A phenylalanine on a helical turn marked this site on ketohydroxyglutarate aldolase from Hyphomicrobiales. Beside it lay strands bearing leucine, methionine and threonine, with basic residues and a long loop nearby. All structures and binding outcomes here came from computation, not experiment.

Target sequence: MAEIGILVMVDKDRQSDLDQVAKALEARGLRVEQKLPRFRTITGTADSSLIEQLKTVQGVASVRPQQGVQLPPMGDDIPQ

Starting binder, a 65-residue minibinder with three helices: MSKRERIYNFAYNLAQNYIELKDDDDRDEYYDGGMEMIEELFDALDDEEGARRFKRYFRAIIAAA

Predicted structure:
């Protein structure tokens, strides 16, 4: 099982309760790194096998792996 | 990972939340709040270019979706 970066979006009606949602996610194995209230987002790391379990937490709208490398090789060196 | 790649990944991951929102008013609120937070974040880092890159990448990602 591999530790991966995890990005959790919180339901809009729980946006003021990110700390509560984060604690519930930690109980299920998410190592919380950041809480970004304006993006309704909690970031962290977890074993990849936990994604479906993390989705069951109250107040969670979605759970997905963080993307690491999708940058186009050429275009990124030129301001646009 | 370069700074440019880190900013792109940051924008990409947060833009996916925008794409998952289906309601136009919800998307607008998410965008406005998010861009305000980004301005505050990069201002605190004294990194105006970083803010411009994030916004450019974020806009491009949601436009392509």
């Amino acid at each position: 099982m591999a530790e991966i970066g995890i990005l959790v979006m919180v339901d809009k009606d729980r946006q003021s309760d990110l700390d509560q949602v984060a604690k519930a996610l930690e109980a299920r194995g998410l190592r919380v790194e950041q809480k970004l209230p304006r993006f309704r987002t909690i970031t962290g790391t977890a074993d990849s096998s936990l994604i479906e379990q993390l989705k069951t937490v109250q107040g969670v709208a979605s759970v997905r792996p963080q993307q690491g490398v999708q940058l186009p090789p050429m275009g990124d060196d030129i301001p646009q | 990972m370069s700074k440019r790649e880190r900013i792109y990944n940051f924008a990409y991951n947060l833009a996916q939340n925008y794409i998952e929102l289906k309601d136009d008013d919800d998307r607008d609120e998410y965008y406005d709040g998010g861009m305000e937070m980004i301005e505050e974040l990069f201002d605190a880092l004294d990194d105006e270019e970083g803010a411009r890159r994030f916004k450019r990448y974020f806009r491009a990602i949601i436009a392509a979706a």

Round 1 paired Tyr12Asp with Gly33Leu, which produced looser predicted binding than the starting design. Binder Tyr12 had rested against and hydrogen-bonded to target Gln67, while Gly33 grazed target Arg38. The variant could not be placed reliably, so neither the lost ring nor the added bulk could be blamed. The start remained the current lead.

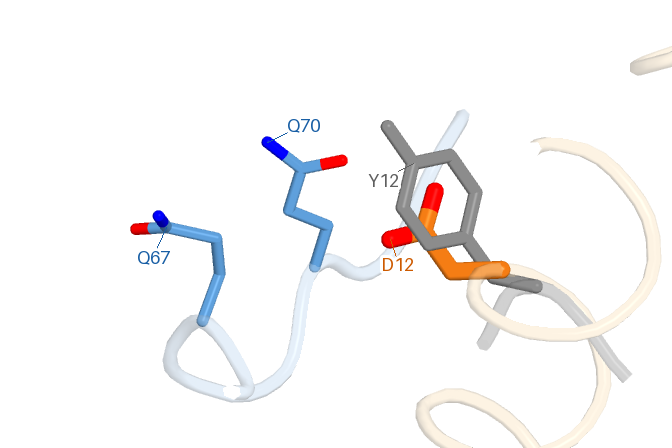
Tyr12Asp near target Gln67 and Gln70, with the old side chain gray, the new one orange and target residues blue. Each close-up shows one of several predicted models, with close polar atoms joined by dashes; a bond that most other predictions lack is treated as absent in the text.

As a result of Tyr8Val and Arg56His in round 2, predicted affinity was neither gained nor lost. In helix 1, valine kept the tyrosine's contact with target Leu71 and added Val69. In helix 3, histidine gave up the arginine's hold on target Gln80, which seemed dispensable. Neither edit was kept.

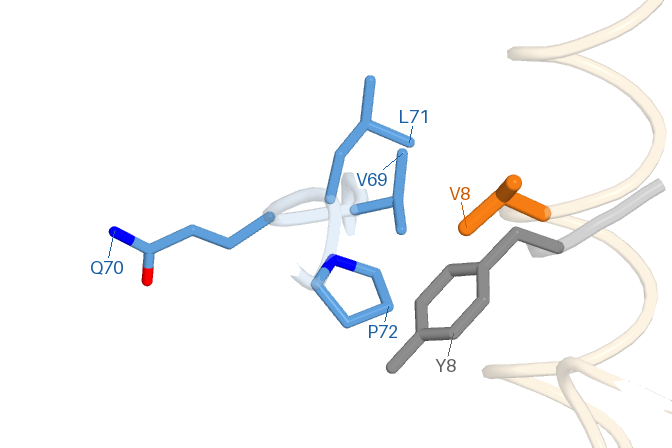
Tyr8Val beside target Val69 and Leu71.

Round 3 examined Tyr12Glu with Leu14Ala, and the computed result was parity with the current lead. Glu12 let go of target Gln67, and of the leucine's target partners Leu36, Phe39 and Thr41, Ala14 retained only Phe39. The binder shifted, bringing its Phe10 and Asn17 to target Phe39, which may have compensated. The lead was unchanged.

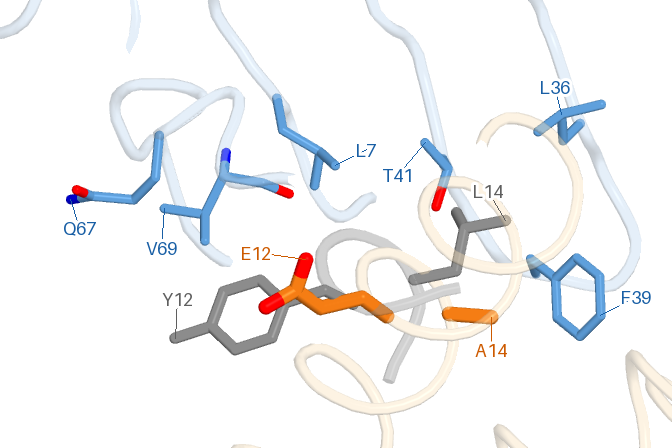
Leu14Ala and Tyr12Glu with target Leu36, Phe39, Thr41 and Gln67.

When Asn17Gln was applied in round 4, binding was predicted to strengthen. The helix 1 asparagine had touched target Met9 and hydrogen-bonded to Thr41 and Arg64. Glutamine lost the Arg64 bond but kept the other two contacts and reached target Leu7. Its extra methylene probably covered more of the nonpolar strand surface while the amide still served the threonine. This became the current lead.

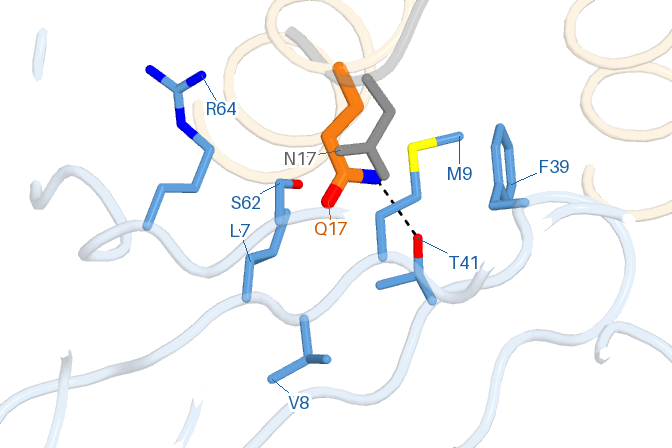
Asn17Gln among target Leu7, Met9, Thr41 and Arg64.

Round 5 brought Arg27Lys and Met37Gln, likely a better binder than the current lead. Neither residue at binder position 27 held the target steadily. Met37, in helix 2, had lain along target Leu36 through Phe39; glutamine stayed against Leu36 and Arg38 and hydrogen-bonded to the Arg38 backbone. That bond was a plausible cause, though the edits were not separated. Both were carried forward.

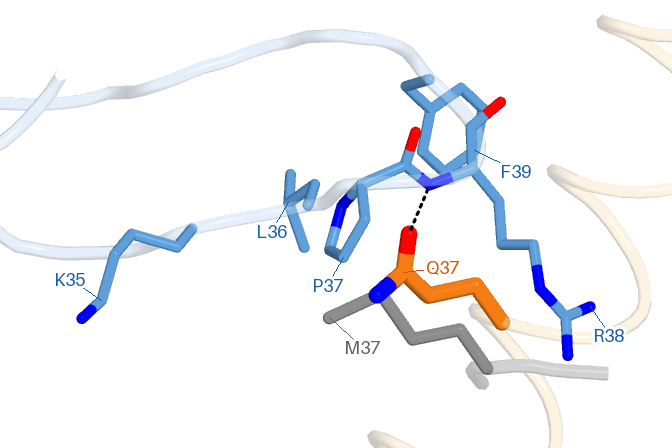
Met37Gln beside target Leu36, Pro37, Arg38 and Phe39.

As a result of Gln17Leu and Glu48Pro in round 6, predicted affinity decreased. Leucine preserved the contacts with target Leu7 and Met9 but could not hydrogen-bond to Thr41. Binder position 48 was off the interface, although proline might have disturbed helix 3. Both edits were dropped.

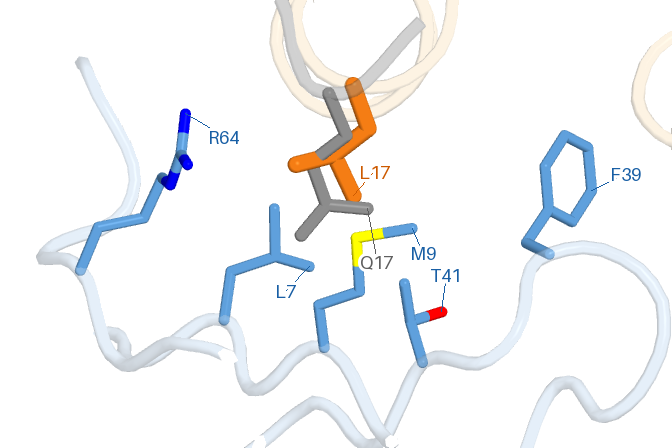
Gln17Leu facing target Leu7, Met9 and Thr41.

Glu29Asp, in round 7, produced equivalent predicted binding. The shorter acid in helix 2 still formed a salt bridge with target Lys12, whose flexible side chain could presumably meet either length. The current lead stayed.

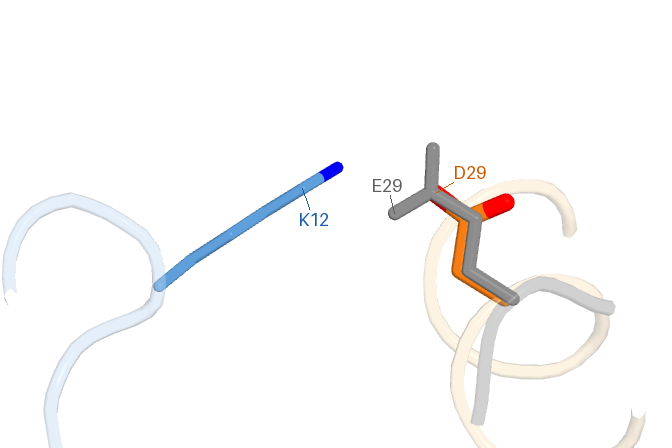
Glu29Asp beside target Lys12.

With Gln17Leu and Gln37Asn in round 8, a large amount of predicted affinity was lost. Leu17 again lacked the bond to target Thr41, and this time missed Met9 too. Asn37 kept the bond to the target Arg38 backbone and added a Phe39 contact, but its shorter reach may have strained the fit. The pair was discarded, and two losses sharing Leu17 suggested that the amide at 17 mattered.

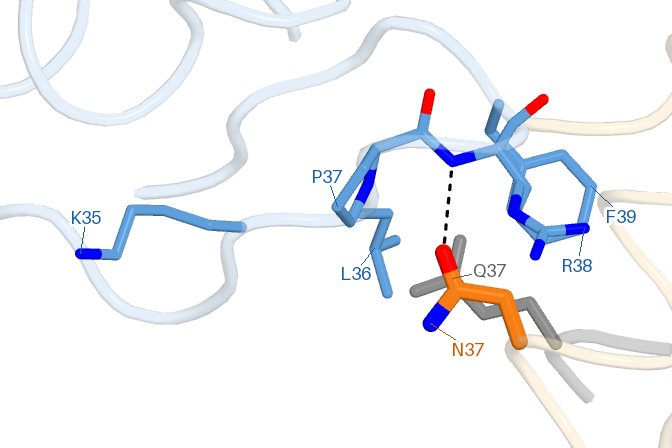
Gln37Asn with target Leu36, Arg38 and Phe39.

Round 9 tested Arg56Tyr, and the model returned parity with the current lead. Binder Arg56 by then had no stable partner, whereas tyrosine lay against target Ile78 and Pro79. Meanwhile, binder Arg4 lost its salt bridge to target Asp77. Trading contacts along this loop apparently brought no net benefit, and the edit was left out.

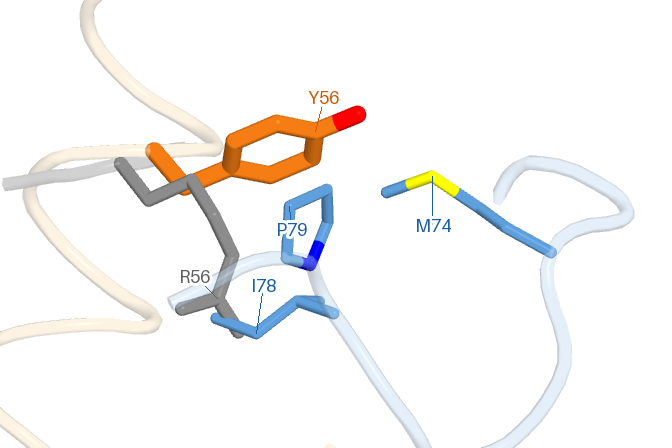
Arg56Tyr near target Ile78 and Pro79.

When Asn13Ile was applied in round 10, binding was expected to weaken sharply. Isoleucine touched target Leu7 and Gln66, as the helix 1 asparagine had, but could not hydrogen-bond to the Gln67 backbone. The binder moved, and the start of helix 1 lost contacts with target Val69, Leu71 and Asp77. The amide probably held this helix in register, and Asn13 stayed.

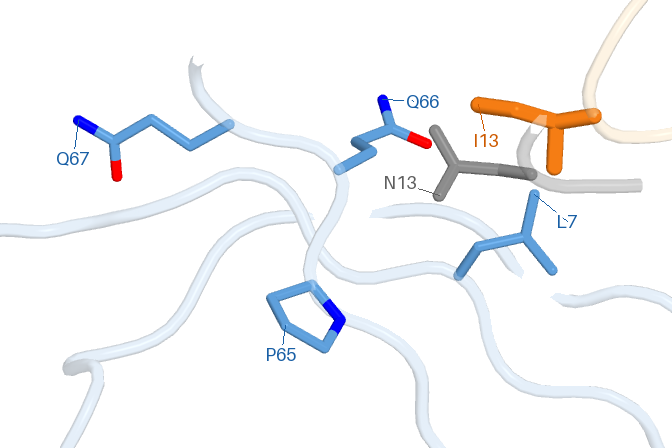
Asn13Ile among target Leu7, Gln66 and Gln67.

Round 11 combined Leu14Tyr and Leu21Glu, likely a much poorer binder than the current lead. Binder Leu14 had nestled among target Leu36, Phe39 and Thr41, and Leu21, in the loop after helix 1, had covered target Met9. No dependable bound arrangement emerged. Crowding at 14 or a charge against methionine could each have been responsible, and both leucines were retained.

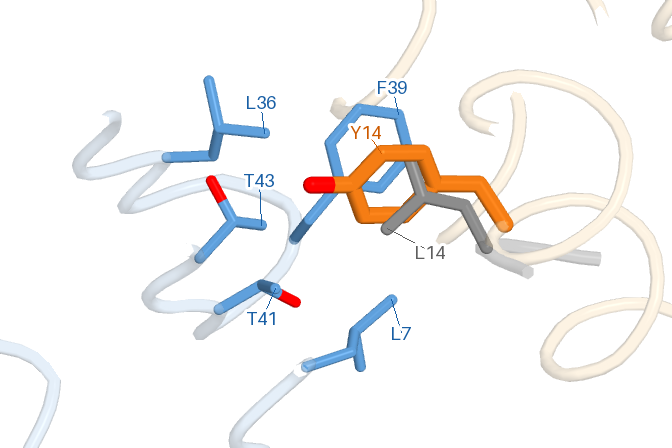
Leu14Tyr with target Leu36, Phe39 and Thr41.

As a result of Ile38Gly and Phe54Trp in round 12, computed affinity fell. Both original binder residues had pressed on target Phe39. Tryptophan still did so from helix 3, but glycine hardly reached it and may also have loosened helix 2. A less complete enclosure of the ring was one possible explanation. Neither edit was adopted.

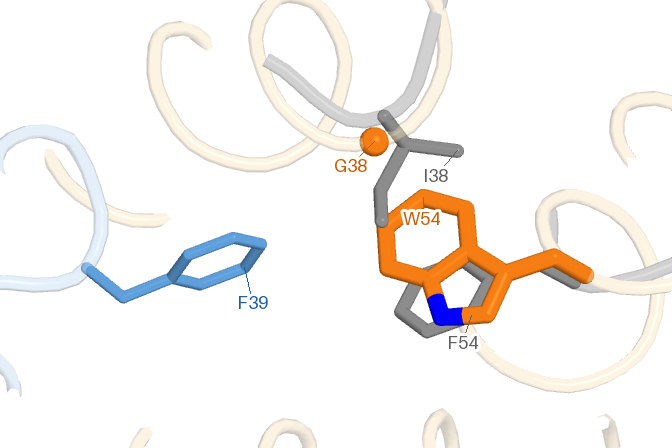
Phe54Trp and Ile38Gly around target Phe39, with the old binder laid onto the new pose.

Glu5Gln, in round 13, gave modelled binding equivalent to the current lead's. Glutamine kept the contact with target Leu71 and added hydrogen bonds to the backbone of target Val69 and Leu71. Such bonds near the binder's end may have done little more than replace bonds to water. The edit was not kept.

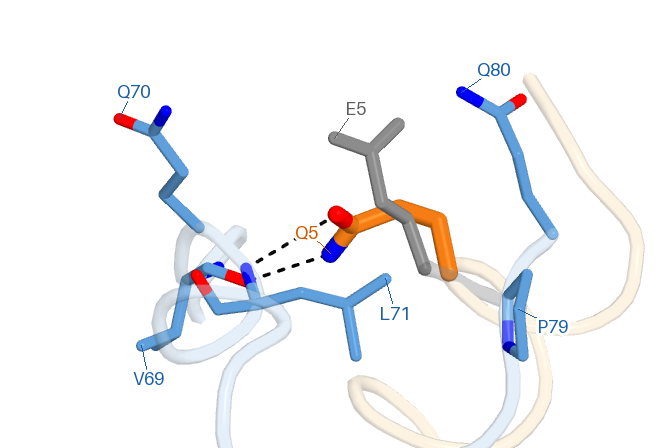
Glu5Gln beside target Val69 and Leu71.

Following Gln37Tyr and Arg53Tyr in round 14, predicted affinity dropped steeply. Tyr37 lay against target Leu36, Arg38 and Phe39 but lacked the glutamine's bond to the Arg38 backbone. Binder position 53 had no lasting contact before or after, and binder Asp26 switched from target Lys12 to Arg40. The ring at 37 seemed a poor substitute for an amide, though it was not tested alone. The lead stood.

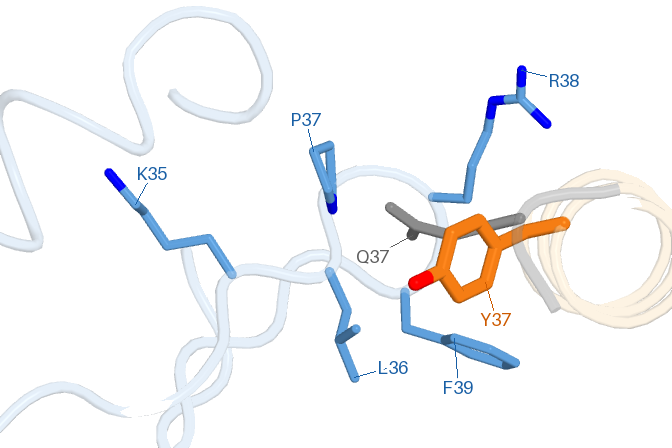
Gln37Tyr against target Leu36, Arg38 and Phe39.

Round 15 examined Glu29Met with Gly34Ala, and the prediction was a large loss relative to the current lead. Methionine replaced the salt bridge to target Lys12 with simple contact, and binder Asp26 also lost its bridge to that lysine. Ala34 pressed on target Phe39, which glycine had only brushed, so even a methyl group may have wedged helix 2 out of place. Both edits were set aside.

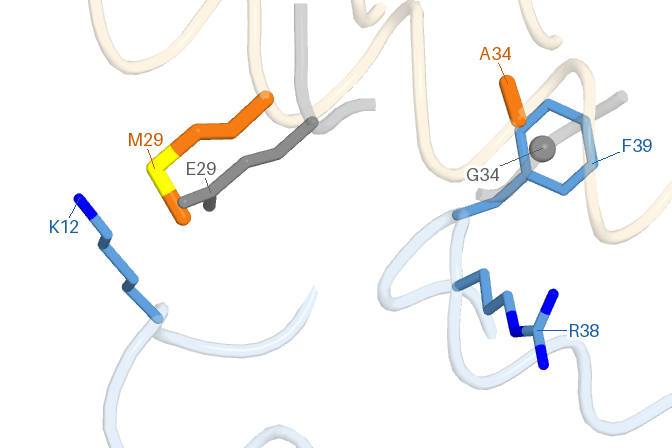
Gly34Ala and Glu29Met with target Lys12, Arg38 and Phe39.

When Glu20Asp and Phe54Leu were applied in round 16, binding was predicted to weaken. Asp20, in helix 1, kept the salt bridge to target Arg64, but Leu54 fell short of target Phe39. The lost aromatic contact was the likelier cause, and the current lead was retained.

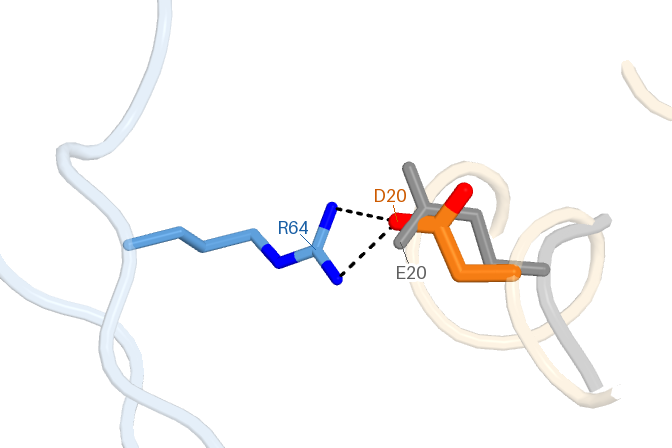
Glu20Asp beside target Arg64.

Round 17 introduced Asn9Trp and Glu29Lys, likely a better binder than the current lead. The helix 1 asparagine had touched target Gly68 and hydrogen-bonded to the Val69 backbone; tryptophan instead spread over target Gln67 and Gly68. Lys29 gave up the salt bridge to target Lys12, so that bridge was evidently not essential. A broad ring lying on the flat glycine stretch could explain the gain, but neither edit was isolated. Both entered the lead.

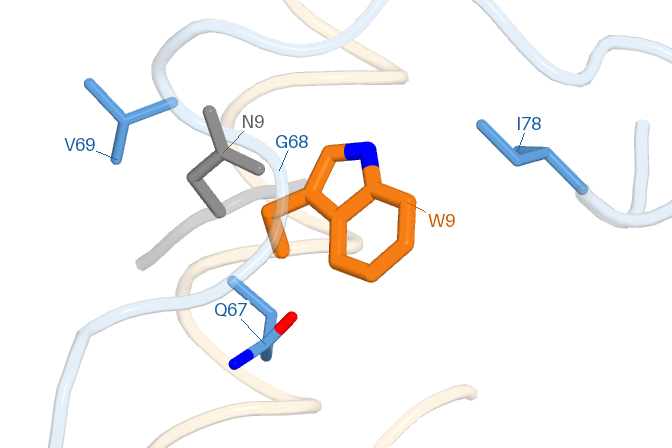
Asn9Trp near target Gln67, Gly68 and Val69.

As a result of Tyr57Leu in round 18, predicted affinity decreased. The helix 3 tyrosine had rested on target Pro79 and hydrogen-bonded to its backbone, while leucine made no persistent contact. The ring and hydroxyl probably both helped secure the end of the target loop. Tyr57 was kept.

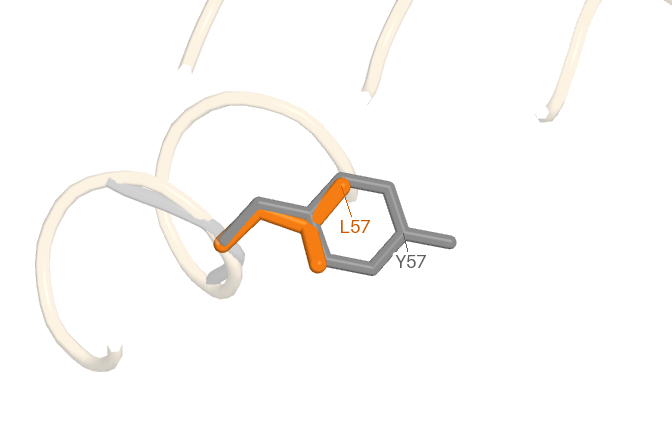
Tyr57Leu, with the old binder laid onto the new pose and no target residue close enough to be drawn.

The best design was the round 17 lead, carrying Asn9Trp, Asn17Gln, Arg27Lys, Glu29Lys and Met37Gln. It was predicted to bind far better than the start, with a confidently modelled interface.

Final binder: MSKRERIYWFAYNLAQQYIELKDDDDKDKYYDGGMEQIEELFDALDDEEGARRFKRYFRAIIAAA

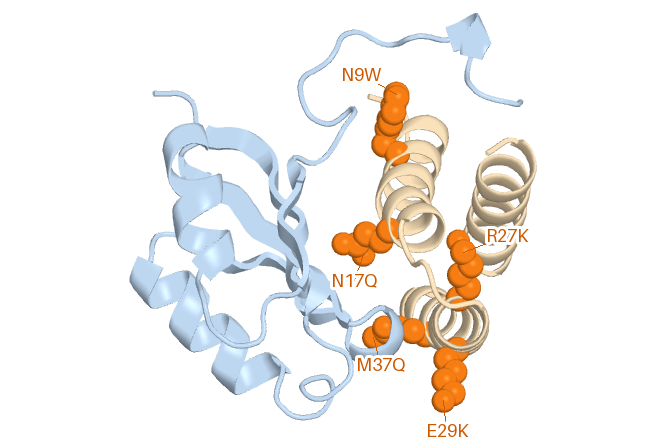
The whole final complex, with the target pale blue, the binder pale orange and side chains that differ from the start as orange spheres.

The predictions favored enclosing target Phe39 with binder Leu14, Tyr30, Ile38 and Phe54, and covering target Met9 with Leu21. Around that nonpolar center they favored amides: Asn13 for the target Gln67 backbone, Gln17 for Thr41 and Gln37 for the Arg38 backbone. Aromatics suited the target loop, with binder Trp9 over Gln67 and Gly68 and Tyr57 on Pro79. Binder acids at 26, 36 and 40 met target Lys12 and Arg38, while positions 5, 8, 29 and 56 tolerated some change.

The predictions argued most directly against isoleucine at binder position 13 and leucine at 57. On the weaker evidence of paired edits, they also disfavored leucine at 17, asparagine or tyrosine at 37, a charge at 21, added bulk at 14, 33 or 34, and smaller side chains at 38 or 54.